Side-chain changes in a minibinder against a STAS domain protein

The target was a STAS domain-containing protein from Alphaproteobacteria, possibly a single domain of it: MPIRFEDRTARFEGACTVEEAIPLAEWLCAMEEPRLDLGGCTALHTALLQVLLAAGRPIAVPPEDAFLKGWVMPVLRGACPA

The starting design was a 72-residue minibinder: SERELFARFIRALAEEGPKALKAFRILDPSDSVDEIIRKLKQSDSLAARIAAEVMERAPDKAEDIIRMLILQ

Here is the predicted structure of the unmutated complex.
């Protein structure tokens, strides 16, 4: 699975597709202190982006992918510390 | 700037919700970048039309943007 849910952490790995949107949204609704780890994320479908925007939760680990880091992360919640 | 325009695309995407996702369903992975831009410009979704404009203004990012729209 591209998104692994381990305790309070959602770990994004590889290309995260539209099929992960419902599981992610449901997990975020149930989790009081989610930790969003996008360190391994290389692609993010717009449906997942909508879920992240609606949840408004901080990104604990930003992606290293150049496009996601440079273009997507600043919009999602502002620049994340390097 | 192109990045400001991309930010407008993302905010429109957030506001439109499922409407924008439905607009992306007409895109075919075998479509050329130009064909995808044409389809997005014809959409009634503001997010889709802004995405097309970003791809025109920043063609070196067009493939990255397309992946966001049609990745499955």
């Amino acid at each position: 699975m591209p998104i692994r849910f381990e305790d309070r952490t959602a770990r994004f790995e590889g290309a995260c597709t539209v099929e992960e949107a419902i599981p992610l949204a449901e997990w975020l609704c149930a989790m009081e202190e989610p930790r969003l780890d996008l360190g391994g994320c290389t692609a993010l479908h717009t449906a997942l982006l909508q879920v992240l925007l609606a949840a408004g939760r901080p990104i604990a680990v930003p992606p290293e992918d150049a496009f996601l880091k440079g273009w997507v992360m600043p919009v999602l919640r502002g620049a994340c510390p390097a | 700037s192109e990045r400001e325009l991309f930010a407008r695309f993302i905010r429109a995407l957030a506001e439109e919700g499922p409407k924008a996702l439905k607009a992306f369903r007409i895109l075919d992975p075998s479509d050329s970048v130009d064909e995808i831009i044409r389809k997005l410009k014809q959409s009634d979704s503001l997010a889709a039309r802004i995405a097309a404009e970003v791809m025109e203004r920043a063609p070196d990012k067009a493939e990255d943007i397309i992946r966001m729209l049609i990745l499955q």

The site combined a largely nonpolar helical surface (target L49, L53, F67, W71, V72 and V75), the polar residues H45, T46 and Q50, and loops bearing A15, T17 and A43. The binder met it with helices 1, 2 and 5 and its C-terminal tail. All structures and shifts in binding described here were computed, not measured. Each candidate was made from the running best, initially the starting design, and ranked against it. Every change was in the binder.

1. The first candidate carried R3→Y, L71→W and Q72→S. Binder R3 had touched target W71 and hydrogen-bonded to the G70 backbone, L71 had nestled among target A15, T17, A43 and H45, and Q72 had grazed target T17 and V18. It ranked about level, and the starting design was retained. The tyrosine kept the contact with target W71 but not the hydrogen bond, and the new tryptophan lay against target V18. Gains elsewhere, including a backbone hydrogen bond from binder I70 to target H45, may have offset the losses.

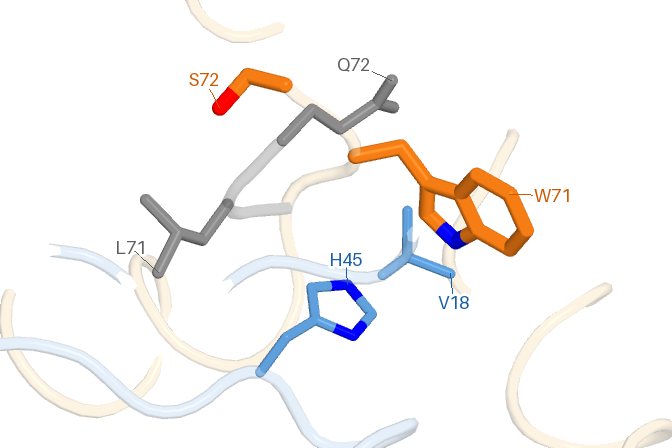
L71→W and Q72→S near target V18 and H45, with the old binder overlaid on the new pose, old side chains gray, new ones orange and target residues blue. These views use one predicted model apiece and draw its polar contacts as dashes; some don't hold up in repeat predictions, and the text doesn't count them.

2. Next came I10→L, L69→Y and L71→Y. Binder I10 had touched target L49 and V75, while the backbones of L69 and L71 had hydrogen-bonded to target H45. The candidate ranked far lower. L10 kept only target V75, Y69 met target T46, and Y71 merely brushed target H45. Both hydrogen bonds were gone, suggesting that the bulky rings displaced the end of helix 5, although no change was isolated.

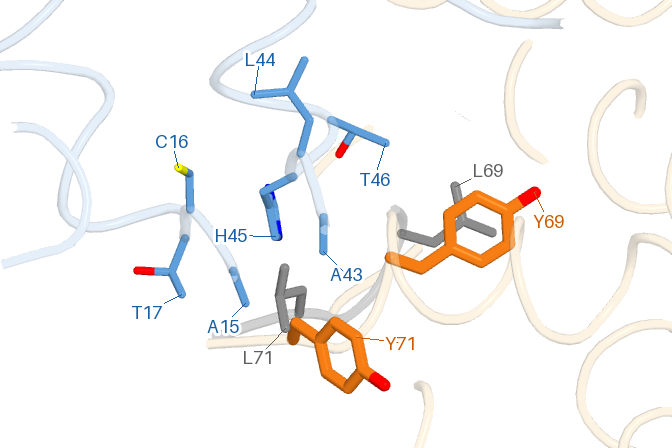
L69→Y and L71→Y among target A15, T17, A43, H45 and T46.

3. E2→K, A7→S and F9→I all lay in helix 1. E2 had rested against target W71, while A7 and F9 had skimmed target V75 and T46, respectively. This combination ranked far lower, and the binder could not be placed reliably. No new contacts were available to explain the result.

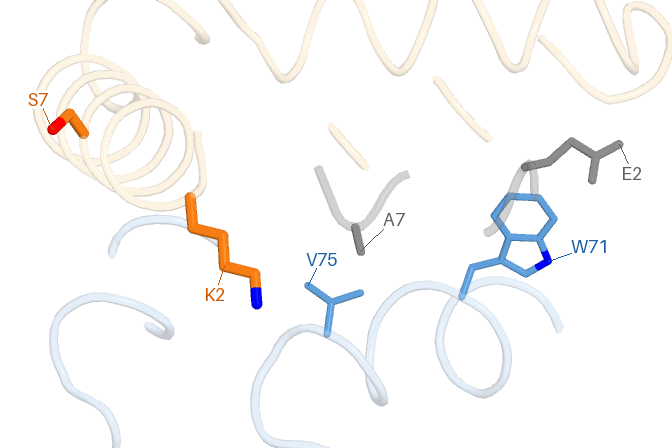
E2→K and A7→S, overlaid on the earlier pose, beside target W71 and V75.

4. F6→W, D64→L and I65→V altered three binder residues that touched target F67, with F6 also reaching target W71 and V72. The ranking fell far below the running best, and no dependable complex emerged. Tryptophan may have been too large for the space between the target's aromatic rings, but the helix 5 changes could equally have been responsible.

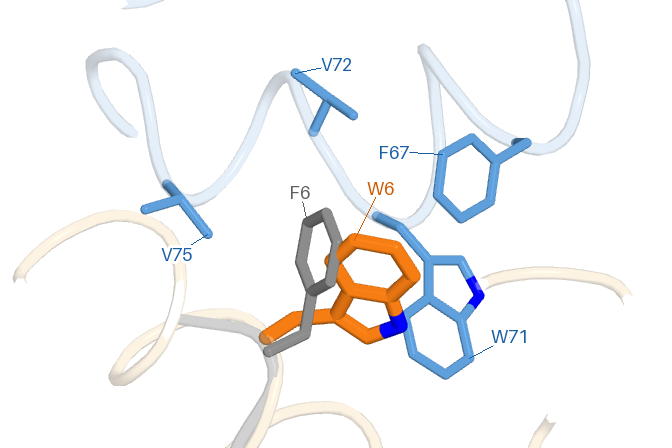
F6→W, overlaid on the earlier pose, with target F67, W71, V72 and V75.

5. This candidate combined F24→S, R67→F and L71→I. F24 had contacted target T46, R67 had grazed target A15, T42 and A43, and L71 had sat against the target's loops. It ranked far lower. S24 made no lasting contact, the new phenylalanine met target A43, and I71 reached only target H45. Binder L21 and M68 also lost contacts, so looser packing in several places was a plausible cause.

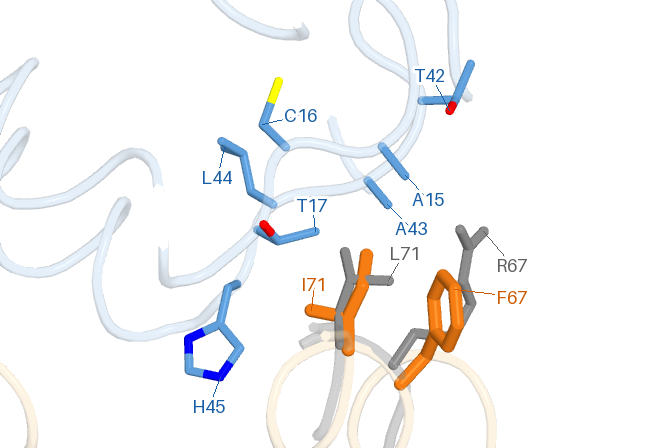
R67→F and L71→I near target A15, T17, T42, A43 and H45.

6. M68→H was paired with L71→R. Binder M68 had lain against target T46, F67 and V72 while its backbone hydrogen-bonded to T46, and L71 had covered the adjoining target loops. The pair ranked far lower and gave no trustworthy binding geometry. Polar side chains were probably poor substitutes at two positions that had supplied nonpolar packing.

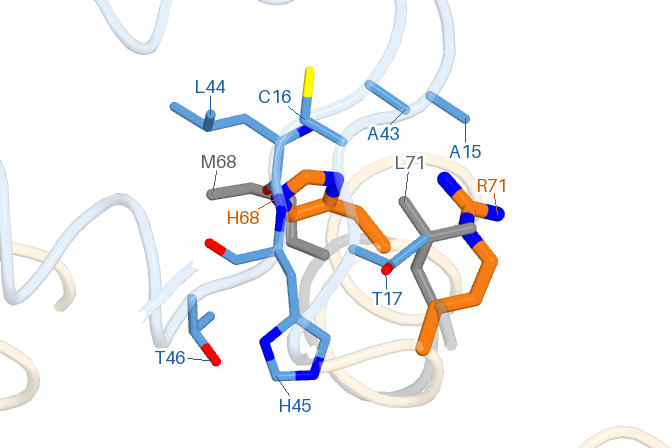
M68→H and L71→R, overlaid on the earlier pose, near target A15, T17, A43, H45 and T46.

7. F24→D was made alone, replacing the helix 2 ring that had touched target T46. The candidate ranked lower. The aspartate found no steady partner, and binder L21 lost its contacts with target T46, A47 and Q50. This indirect loss suggested that the phenylalanine helped hold helix 2 in position, a job for which a small, charged side chain was poorly suited.

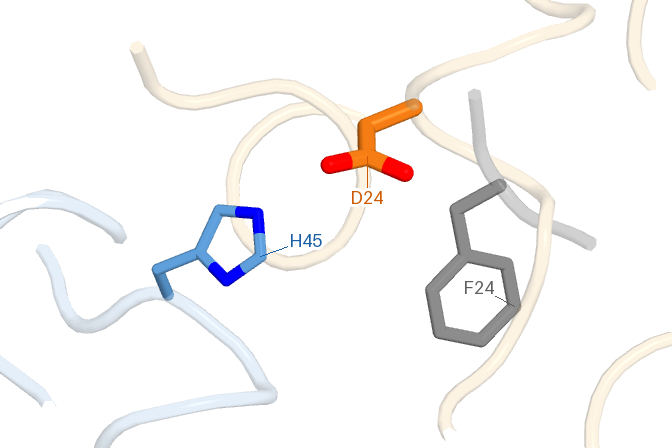
F24→D and target H45, with the old binder overlaid on the new pose.

8. M68→L exchanged one nonpolar side chain for another at the position touching target T46, F67 and V72. It ranked far lower. The leucine kept target F67 and the backbone-to-backbone hydrogen bond with T46, but none of the methionine's other contacts. Binder I10 lost target L49, and binder L71 traded target A15 and A43 for V18. The site apparently suited the long, flexible methionine better than a shorter, branched chain.

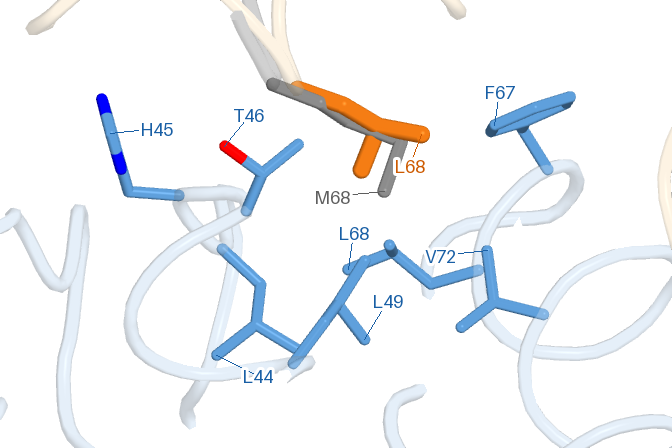
M68→L with target H45, T46, L49, F67 and V72.

9. M68→S and L71→M again replaced the methionine beside target T46, F67 and V72 and the leucine on the target's loops. The result ranked far lower, with the binder's placement uncertain. Serine was probably too short and polar to fill the methionine's space, though a contribution from position 71 could not be excluded.

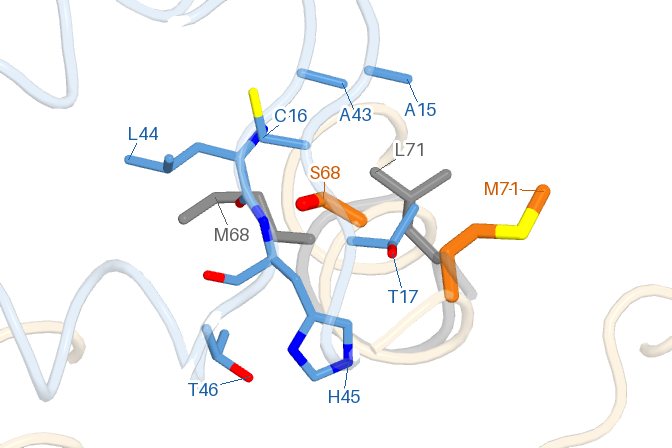
M68→S and L71→M, overlaid on the earlier pose, near target A15, T17, A43, H45 and T46.

10. E4→R accompanied I10→L. E4 had made no regular contact with the target, whereas I10 had touched target L49 and V75. This candidate ranked higher and became the running best. R4 likewise had no steady partner, and L10 lay against target V72 and V75. Binder M68 gained target L49 while giving up its packing with T46 and V72 and a hydrogen bond to T46. Leucine may have fitted the nonpolar surface better, and it generally favors helices more than isoleucine does, but its effect could not be separated from that of the arginine.

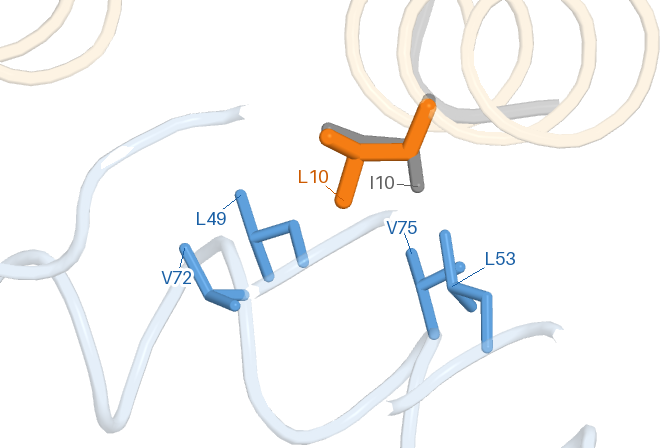
I10→L beside target L49, L53, V72 and V75.

11. A14→V, L69→K and Q72→I were introduced together. A14 had touched target L53, the L69 backbone had bonded to target H45, and Q72 had rested on target T17. The candidate ranked far below the running best and could not be positioned with confidence. Crowding at position 14 or a new charge at 69 might have been responsible, but no contacts were available to decide.

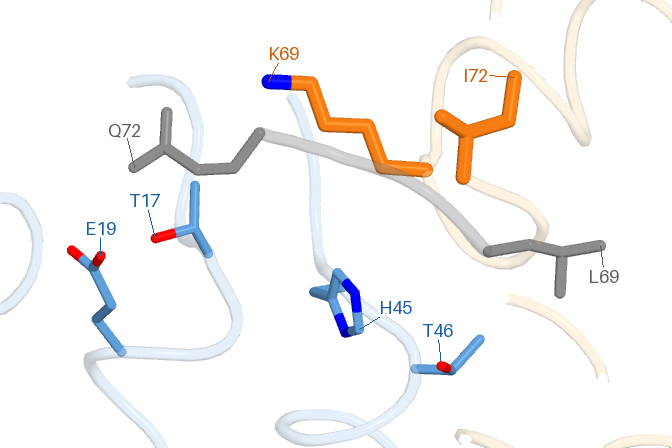
L69→K and Q72→I with target T17, E19, H45 and T46.

12. E2→F was combined with the reversion L10→I. E2 had contacted target W71, and L10 had contacted target V72 and V75. Together they ranked far lower. F2 still met target W71, I10 touched target L49, L53 and V75, and binder M68 exchanged target L49 for T46. These contacts did not explain so large a fall. The result was consistent with a preference for leucine at position 10, but the phenylalanine might also have been costly.

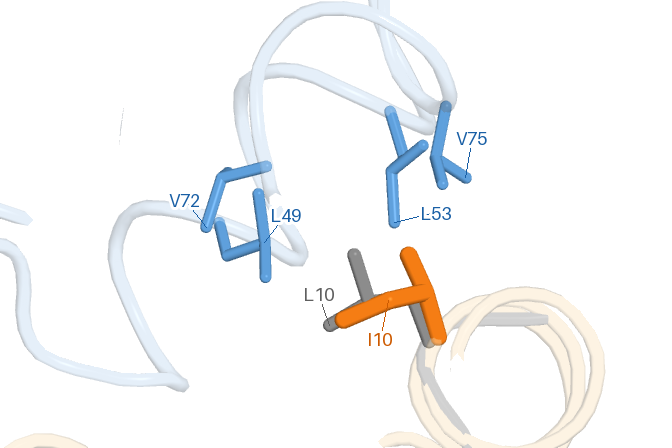
L10→I beside target L49, L53, V72 and V75.

13. I70→T changed a residue at the end of helix 5 that had no persistent target contact. It ranked higher and was carried forward. The threonine only grazed target H45, so the contacts offered little explanation. A smaller, more polar side chain may simply have suited this edge of the interface.

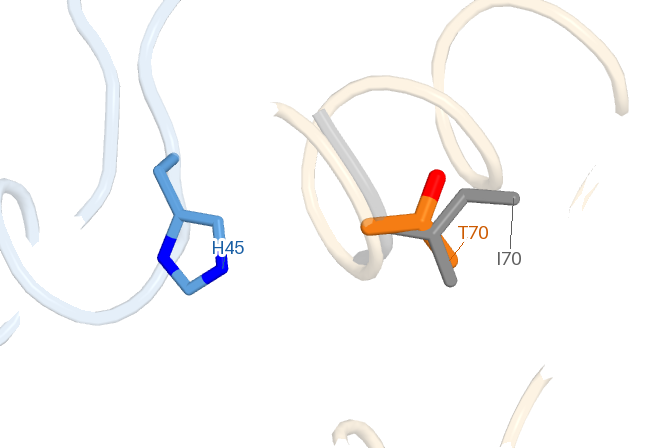
I70→T next to target H45.

14. L69→H and T70→N altered two neighbors of target H45, the first bonded to it through the backbone and the second lightly touching it. The ranking was far lower. H69 lay against target T46 without the hydrogen bond, and N70 had no stable contact. Binder F24 also lost target T46, and binder L71 lost target A15. As with tyrosine in candidate 2, replacing L69 coincided with loss of the bond, suggesting that the leucine helped position the backbone.

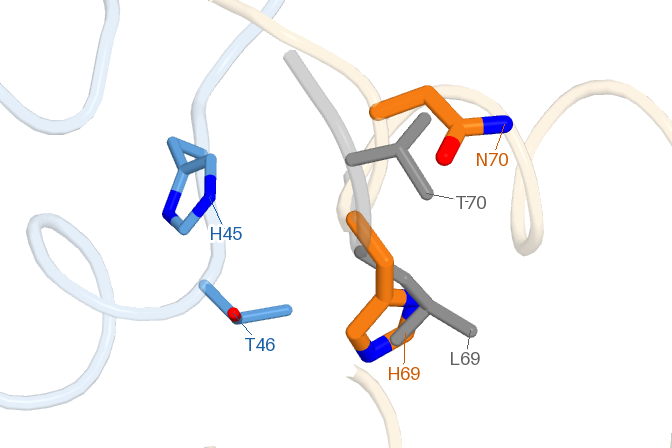
L69→H and T70→N beside target H45 and T46.

15. This candidate carried L13→D, E15→A and I50→L. Binder L13 had touched target T46 and Q50, with a backbone hydrogen bond to Q50, while binder E15 and I50 had no steady target contacts. It ranked higher, and all three changes entered the running best. D13 lost target T46 but kept its contacts with Q50 and added a side-chain hydrogen bond to it. The other two positions stayed out of contact. Binder L10 shifted from target V72 to L49, M68 regained target V72, and L21 and F24 left target T46. A carboxylate accepting a hydrogen bond from the glutamine amide was a plausible source of the gain, although the aspartate was not tested alone.

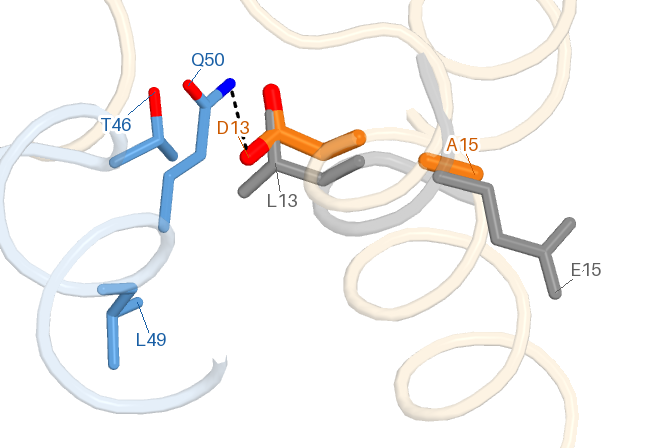
L13→D and E15→A with target T46, L49 and Q50.

16. R67→V replaced an arginine that had only skimmed target A15 and A43. The ranking was essentially unchanged, so the running best kept the arginine. Valine made slight contact with target A43, and neither side chain appeared to contribute much.

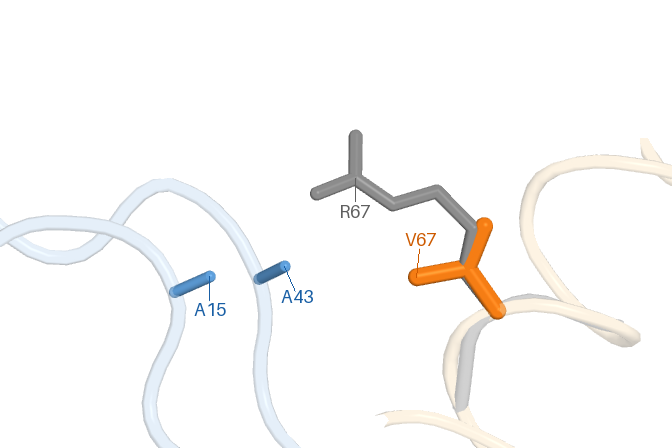
R67→V near target A15 and A43.

17. D64→F and L69→Q both lay in helix 5, where D64 had touched target F67 and the L69 backbone had bonded to target H45. This candidate ranked far lower, without a reliable bound arrangement. Losing L69 may have unsettled the helix end, or the added ring may have crowded target F67.

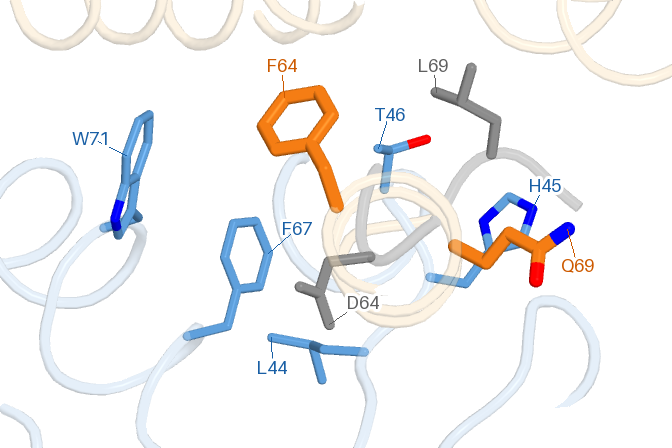
D64→F and L69→Q, overlaid on the earlier pose, with target H45, T46, F67 and W71.

The best design overall was candidate 15, which carried E4→R, I10→L, L13→D, E15→A, I50→L and I70→T: SERRLFARFLRADAAEGPKALKAFRILDPSDSVDEIIRKLKQSDSLAARLAAEVMERAPDKAEDIIRMLTLQ

It ranked far higher than the starting design, and its interface was predicted with confidence. In the final model, binder R4 and A7 also touched target P81 and C80, respectively.

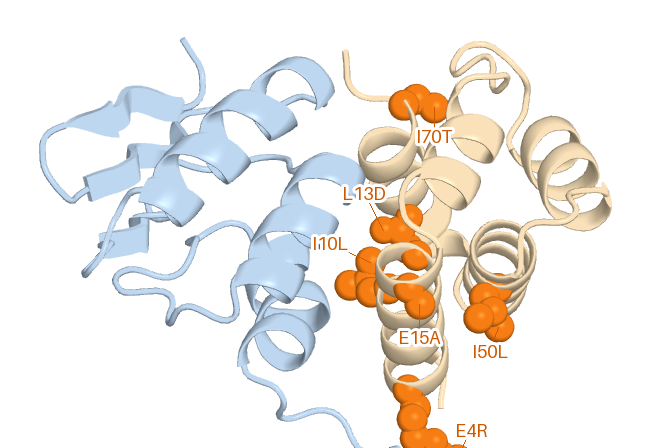
The final complex, with the target pale blue, the binder pale orange and side chains that differ from the start as orange spheres.

Against this target, the predictions favored a closely fitted nonpolar center. Binder F6 met target F67, W71 and V72, leucine at position 10 met target L49 and V75, and methionine at 68 spanned target T46, L49, F67 and V72. The evidence was most direct for the methionine, since even leucine ranked far lower there. Binder E2, R3, K61 and D64 bordered the target's aromatic rings.

Around this center, the favored designs kept backbone hydrogen bonds from binder M68 and L69 to target T46 and H45, a leucine at 71 against the target's loops, and a phenylalanine at 24 that seemed to support helix 2. Threonine was preferred to isoleucine at 70, and an aspartate at 13 that bonded to target Q50 was part of a favorable combination. The predictions argued against aspartate at 24 and against branched or polar residues at 68. Every candidate that altered binder E2, F6, D64 or L69 also ranked far lower, although those changes always came with others.